The starting design is a nanobody that sits against 6-carboxy-5,6,7,8-tetrahydropterin synthase from Pseudomonadota, mainly through its CDR1 loop.

Target: MFGLTVRDQMMVTHSLNGDVFGPAQKLHGTTYVVDVTFERHQLDKNDLIVEADLAVQLLREVLGEFDMQNLDERLEFEGRNTTTEFMAGVVFERMANAVRQGRLGDSGKGLSSLRVTLSGSQVVWATYHAGI

Starting binder: EVQLVESGGGLVQPGGSLTLSCAASGFNLSFYIMAWYRQAPGKKRELVAGIPSAGRTVYDDSVKGRFTISRDNAKNSVYLQMNSLRAEDTAVYYCARALSDFSLSSVDVWGQGTLVTVSS

Folding the sequences together gives this model.
């Protein structure tokens, strides 16, 4: 399977609920480095996975929804902890919806799956991977 | 393909109960706000009940205490338990997926609807 990865980042504030989170229970800032890997079984007619400039632009647009925001104020996340794991799934769903809507043009239709990796530190990251 | 498919509608007598089901496919339900809307003949589509991924459910005042929305993320499904049904509950009921809140403008996926008729 072929994969193309694009990278961007977003800065958020949030707090996590539960004793297991220790200091992260207080409102704090997190900069997430976000990698999105577009996957397909066979290259397109131009020997590409997807057009890289479109993929970069799409990721910027999706992250722009959350960048510089307090995630605790978002209704769609009410009752959920906005952990690195959870946010990887959120970014995946936004990216997958955009791909299904044709935002990567005709070559995007040949994609089989996405892999989304979020890193809020230099030592730990989380991944959500599923078919599209 | 992203789809919502409602079931469980039908004819019921006043005071009766029905359970509506909404099967979601093509996306992970656990990342979305889900809701039930209804549209009675000659009326606008209106929110009946809403459920975020987790946390507080919301209800229209006319159904509060009678209807209960729930979700089963493992089955990728949403439910509406309707008790003490009244003639004014007669409508087509729609399952909806929303991105940010329970407003109509936030809904990006609709089901085809299921008819509930409450009559003696």

Numbering is sequential along each chain, not by an antibody scheme. Binder F31 and Y32 lie against a helical face of the target, while binder I33, S53, A54 and F102 meet the target loop spanning L75 to R80. All structures and binding changes here are computed, not measured in the lab.

## Mutant 1

Binder A54, in CDR2, rests against target G79 and R80. Does A54->G confer improved recognition of the target?

Prediction: Yes, recognition improves, and the mutation is kept. Glycine only grazes the target loop, so the benefit may come from backbone freedom.

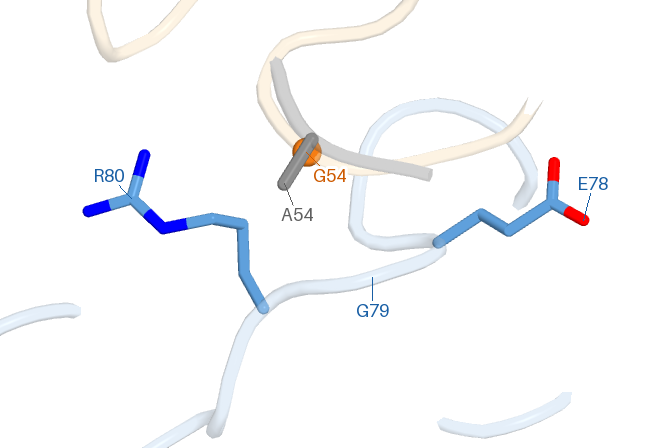
A54->G beside target E78, G79 and R80, with the old side chain gray, the new orange and target residues blue. Here and below, any dashes link polar atoms that lie close in one sampled model; the description keeps to bonds found in a majority of the models.

## Mutant 2

Binder Y32 lies against target E93 and hydrogen-bonds to it and to target N97. What happens to affinity when Y32->H is introduced?

Prediction: Affinity falls sharply, and no reliable pose emerges. The shorter histidine probably cannot reproduce tyrosine's bonds.

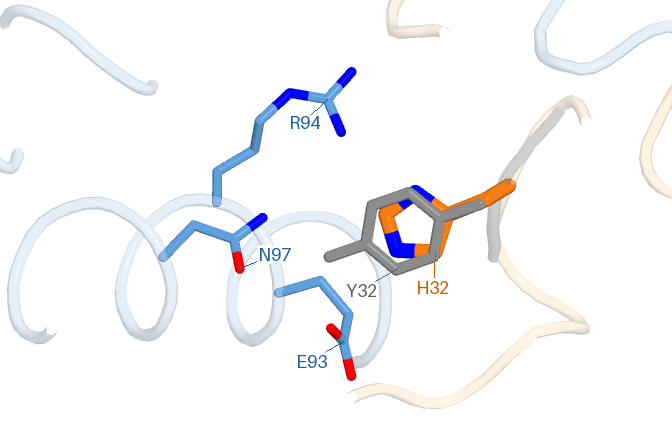
Y32->H beside target E93, R94 and N97.

## Mutant 3

Binder F31 nestles among target F86, G89, V90, E93 and Y128, while CDR3 residues L99 and S100 make only light contact. Is F31->M + L99->H + S100->H stronger or weaker than the best design so far?

Prediction: A much weaker binder, with uncertain placement. Removing the ring from a largely nonpolar patch is a plausible cause, though not isolated here.

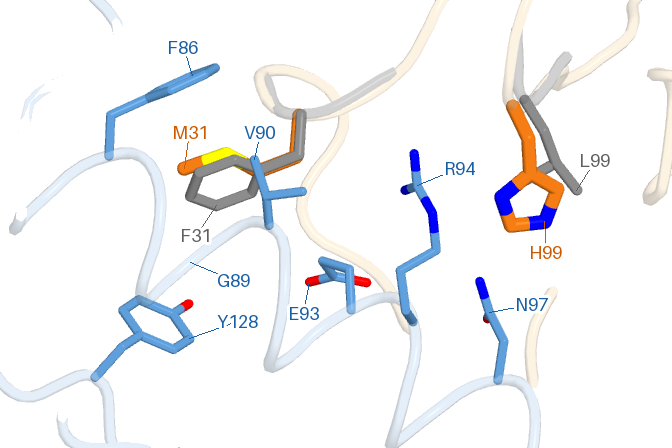
F31->M + L99->H near target F86, V90, R94 and Y128.

## Mutant 4

Binder I33 leans on target L75 and E76; L104, in CDR3, has no lasting contact. What verdict would you give I33->H + L104->E?

Prediction: Unfavourable; binding goes down. H33 keeps only target E76, binder F102 leaves target L75, and binder F31 leaves target Y128. Lost nonpolar packing may be the cost.

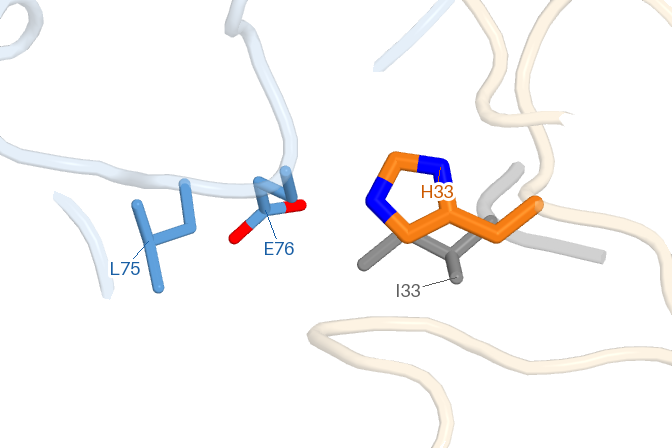
I33->H beside target L75 and E76.

## Mutant 5

Binder S30's backbone hydrogen-bonds to target R80, binder Y32 to target E93 and N97, and binder S53 to target E76's backbone. Does S30->Y + Y32->H + S53->D improve recognition?

Prediction: No, it worsens greatly, leaving no dependable pose. Y32->H, damaging alone, could account for this.

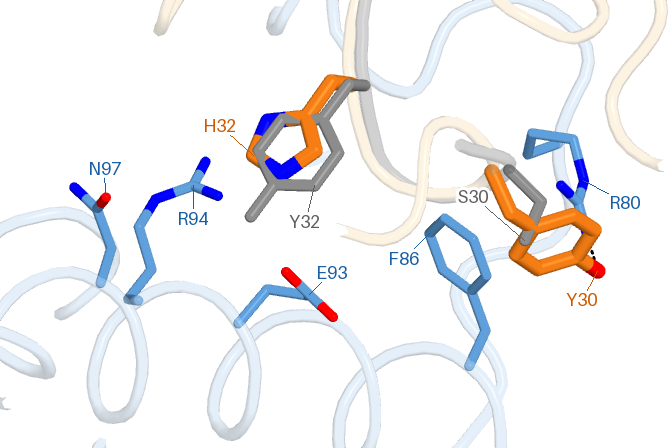
S30->Y + Y32->H near target R80, F86, E93 and N97.

## Mutant 6

Binder I33 still touches target L75 and E76. What happens to affinity with I33->H alone?

Prediction: Affinity falls. H33 retains target E76, but both it and binder F102 lose target L75. In this setting, isoleucine seems a better partner for that leucine than polar histidine.

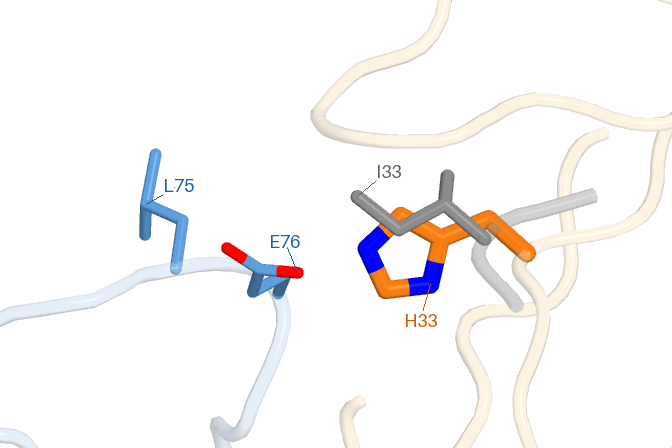
I33->H beside target L75 and E76.

## Mutant 7

Binder F27, in CDR1, brushes target E93, and binder G54 and S100 skim the target loop. Does F27->I + G54->H + S100->R make a stronger binder or a weaker one?

Prediction: A far weaker one, without a trustworthy pose. Larger residues may crowd the target loop, or losing F27 may unsettle CDR1.

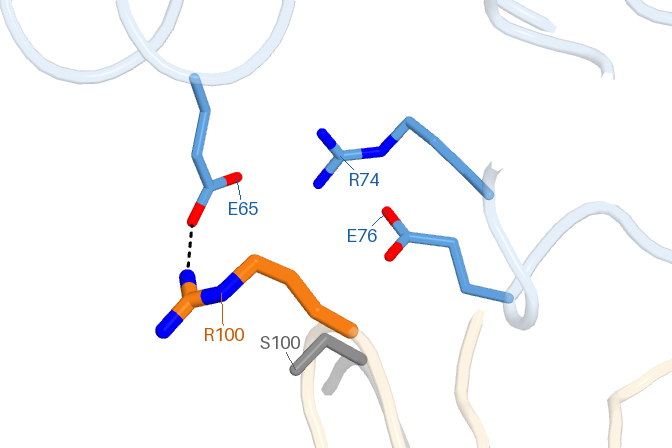
S100->R near target E65, R74 and E76.

## Mutant 8

Binder I33 presses on target L75 and E76, which binder S100 only grazes. What is your verdict on I33->H + S100->G?

Prediction: Unfavourable; binding drops. H33 holds only target E76, and G100 stays peripheral. Binder F31, G55 and F102 lose their contacts with target V90, E78 and L75, respectively. Glycine apparently does not offset histidine's cost here.

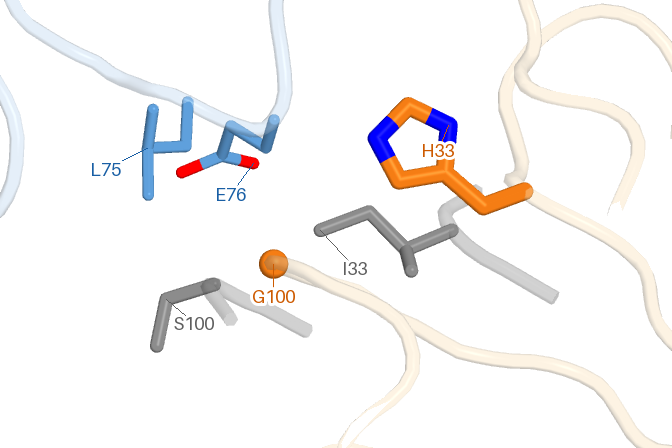
I33->H + S100->G beside target L75 and E76.

## Mutant 9

Binder P52, in CDR2, just reaches target L75 and E78; A98, in CDR3, makes no stable contact. Does P52->F + A98->T confer improved recognition?

Prediction: Yes, and both mutations carry forward. F52 settles against target L75 and E78, binder R56 meets target E78, and binder L99 meets target R94. Binder I33 and F102 release target L75, and binder G55 loses its backbone bond. The new ring plausibly takes over covering the leucine, although T98 may also contribute.

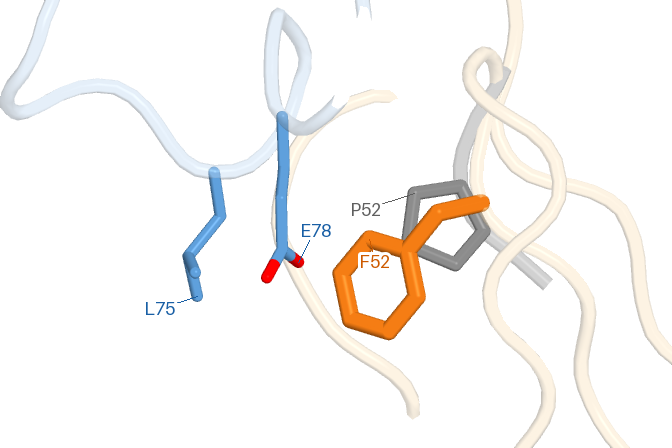
P52->F beside target L75 and E78.

## Mutant 10

Binder G26's backbone hydrogen-bonds to target R100, while binder F31 and Y32 hold the helical face. What happens to affinity with G26->R + F31->S + Y32->L?

Prediction: It falls steeply, and the pose becomes unreliable. Serine presumably cannot fill phenylalanine's space, and leucine lacks tyrosine's hydrogen-bonding hydroxyl.

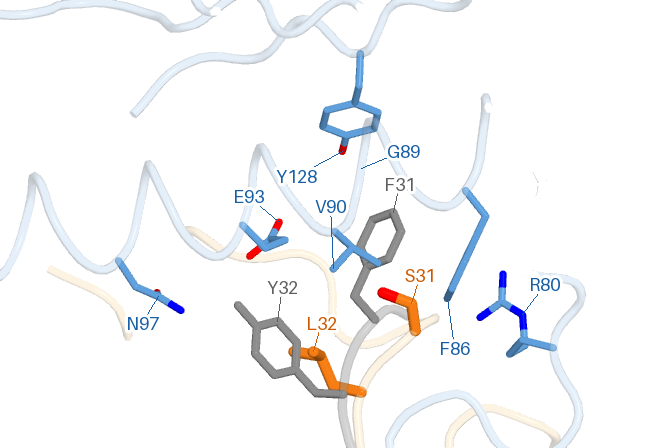
F31->S + Y32->L, laid onto the earlier design's pose, near target F86, V90, E93 and N97.

## Mutant 11

Binder N28, in CDR1, hydrogen-bonds to target E93 and Y128. Binder F52 covers target L75 and E78, and binder L99 touches target R94. Is N28->T + F52->G + L99->R stronger or weaker than the best design so far?

Prediction: Weaker. T28 bonds only to target Y128, and G52 loses contact. R99 forms a salt bridge with target E65 but sits against the like-charged target R94. Lost contacts and repulsion may outweigh the bridge.

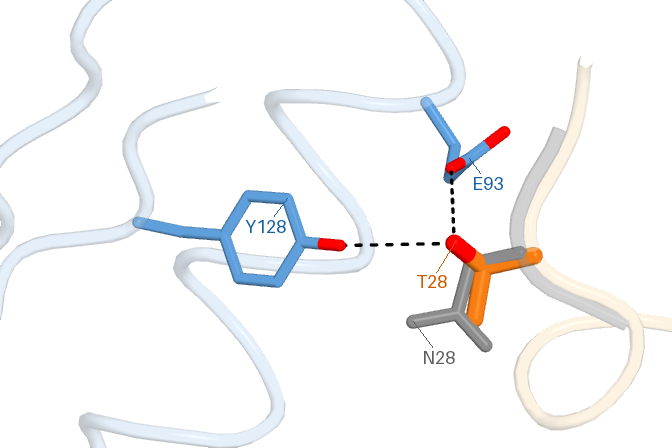
N28->T beside target E93 and Y128.

## Mutant 12

Binder F27 grazes target E93, binder Y32 bonds to target E93 and N97, and binder L99 rests on target R94. How would you judge F27->Y + Y32->H + L99->E?

Prediction: Very unfavourable; binding plunges, with no settled pose. Histidine at binder position 32 is again the likeliest cause.

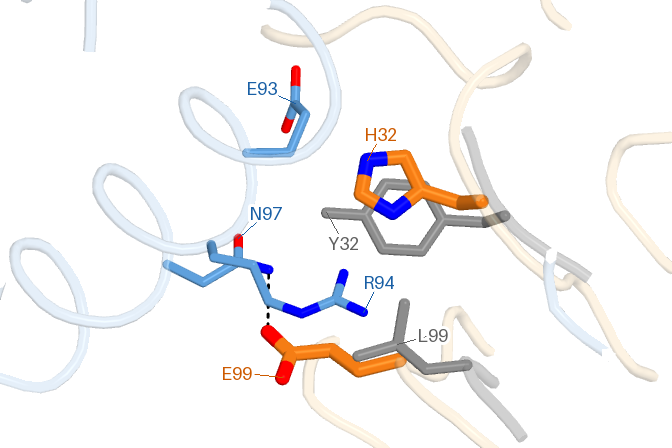
Y32->H + L99->E near target E93, R94 and N97.

## Mutant 13

Binder S30's backbone bonds to target R80, binder F31 fills the nonpolar patch, and binder I33 touches target E76. Does S30->E + F31->Y + I33->Y improve recognition?

Prediction: No, it worsens severely, and placement is uncertain. Either tyrosine may be too large for its site, but the effects cannot be separated.

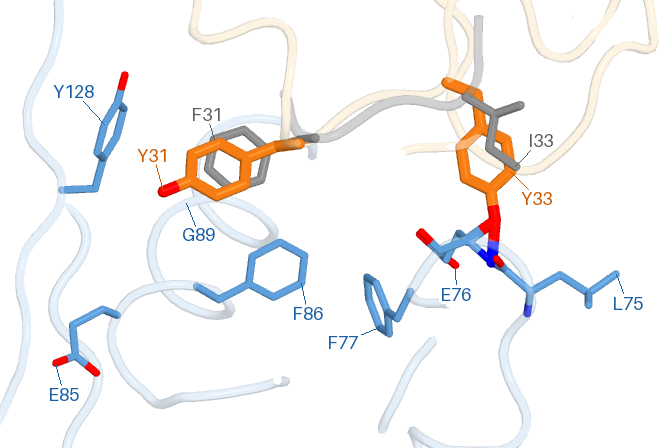
F31->Y + I33->Y near target L75, E76, F86 and Y128.

## Mutant 14

Binder I33 rests on target E76. In CDR3, S100 brushes target L75 and S105 has no persistent contact. What happens to affinity with I33->H + S100->G + S105->G?

Prediction: Affinity rises, and all three mutations are kept. H33 retains target E76 and hydrogen-bonds to target L75's backbone, while the glycines add no contacts. Binder L99 shifts from target R94 to E76, and binder S53 loses its bond to target R80.

Histidine may suit this site now that binder F52 covers the leucine's side chain. However, binder T98 and G105 also distinguish this design from mutant 8.

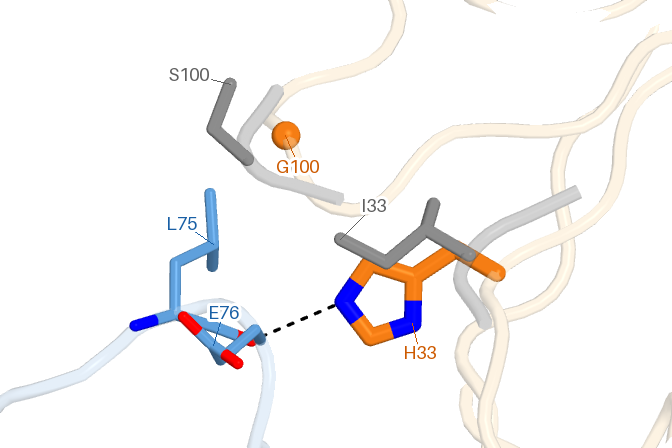
I33->H + S100->G beside target L75 and E76.

## Mutant 15

Binder F27 lightly touches target E93, and binder G100 and D101 skim target L75. Does F27->Y + G100->Y + D101->N give a stronger binder or a weaker one?

Prediction: A much weaker one, lacking a reliable pose. Those faint contacts do not explain so large a loss.

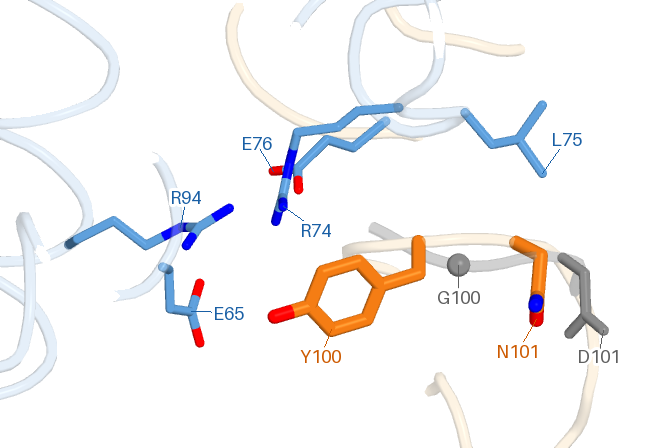
G100->Y + D101->N near target R74, L75, E76 and R94.

## Mutant 16

Binder G26's backbone bonds to target R100, binder H33 to target L75's backbone, and binder G54 backbone-to-backbone with target E78. What verdict would you give G26->W + H33->Y + G54->D?

Prediction: Strongly unfavourable; binding drops and no convincing pose remains. Replacing both glycines may strain close backbone contacts, and aspartate may repel target E78.

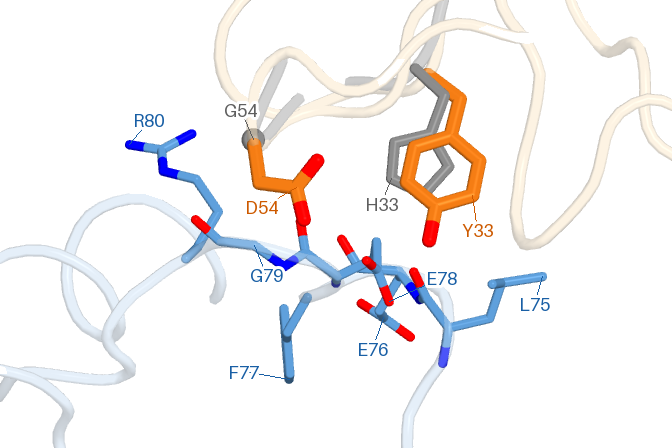
H33->Y + G54->D, laid onto the earlier design's pose, beside target L75 through R80.

## Mutant 17

Binder F52 lies on target L75 and E78, and binder G54 bonds to the latter's backbone. Does F52->V + G54->L confer improved recognition?

Prediction: No, it worsens greatly, and the pose is doubtful. Valine probably covers less of the target loop, while leucine may crowd it.

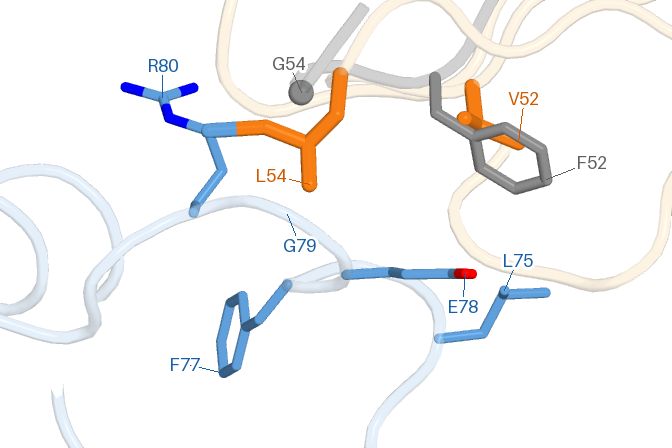
F52->V + G54->L near target L75, E78, G79 and R80.

## Mutant 18

Binder H33 engages target E76 and the backbone of target L75; binder F52 covers target L75 and E78. What happens to affinity with H33->L + F52->H?

Prediction: It falls sharply. L33 touches target E76 but loses the hydrogen bond, and H52 keeps only target L75. These losses seem to outweigh the contacts that binder S53 and R56 gain with the target loop.

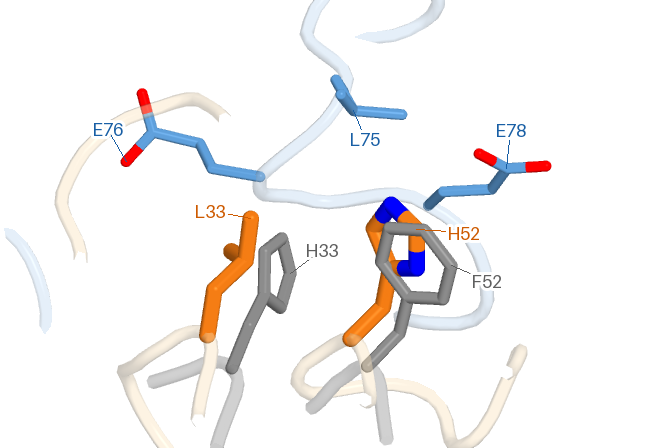
H33->L + F52->H beside target L75, E76 and E78.

## What the target wants

The best design overall is mutant 14, predicted to bind far better than the start. It carries I33->H + P52->F + A54->G + A98->T + S100->G + S105->G.

Final binder: EVQLVESGGGLVQPGGSLTLSCAASGFNLSFYHMAWYRQAPGKKRELVAGIFSGGRTVYDDSVKGRFTISRDNAKNSVYLQMNSLRAEDTAVYYCARTLGDFSLGSVDVWGQGTLVTVSS

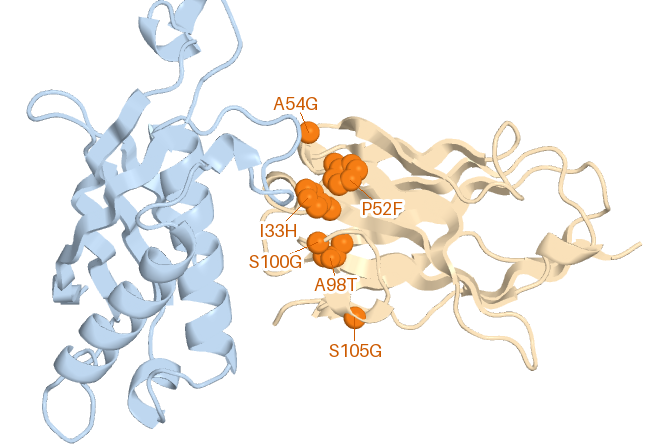
The final complex, with the target pale blue, the binder pale orange and side chains that differ from the start as orange spheres.

On the helical face, the predictions favor keeping binder F31 in the nonpolar patch and binder Y32 hydrogen-bonded to target E93 and N97. Hydrogen bonds from binder G26, N28, S30 and R97 surround this aromatic pair.

At the target loop, they favor a binder with a large nonpolar ring at 52 and glycine at 54, whose backbone bonds to target E78; binder R56 adds a salt bridge to that glutamate. Histidine at binder position 33 is favored only in the design that also carries F52 and the CDR3 mutations, so a mutation that loses in one setting can deserve another try once its neighbours change.

The predictions disfavor histidine at binder position 32. With less certainty, because these mutations come in groups, they also argue against replacing binder F31 or F52, and against bulky side chains at binder positions 54 and 100.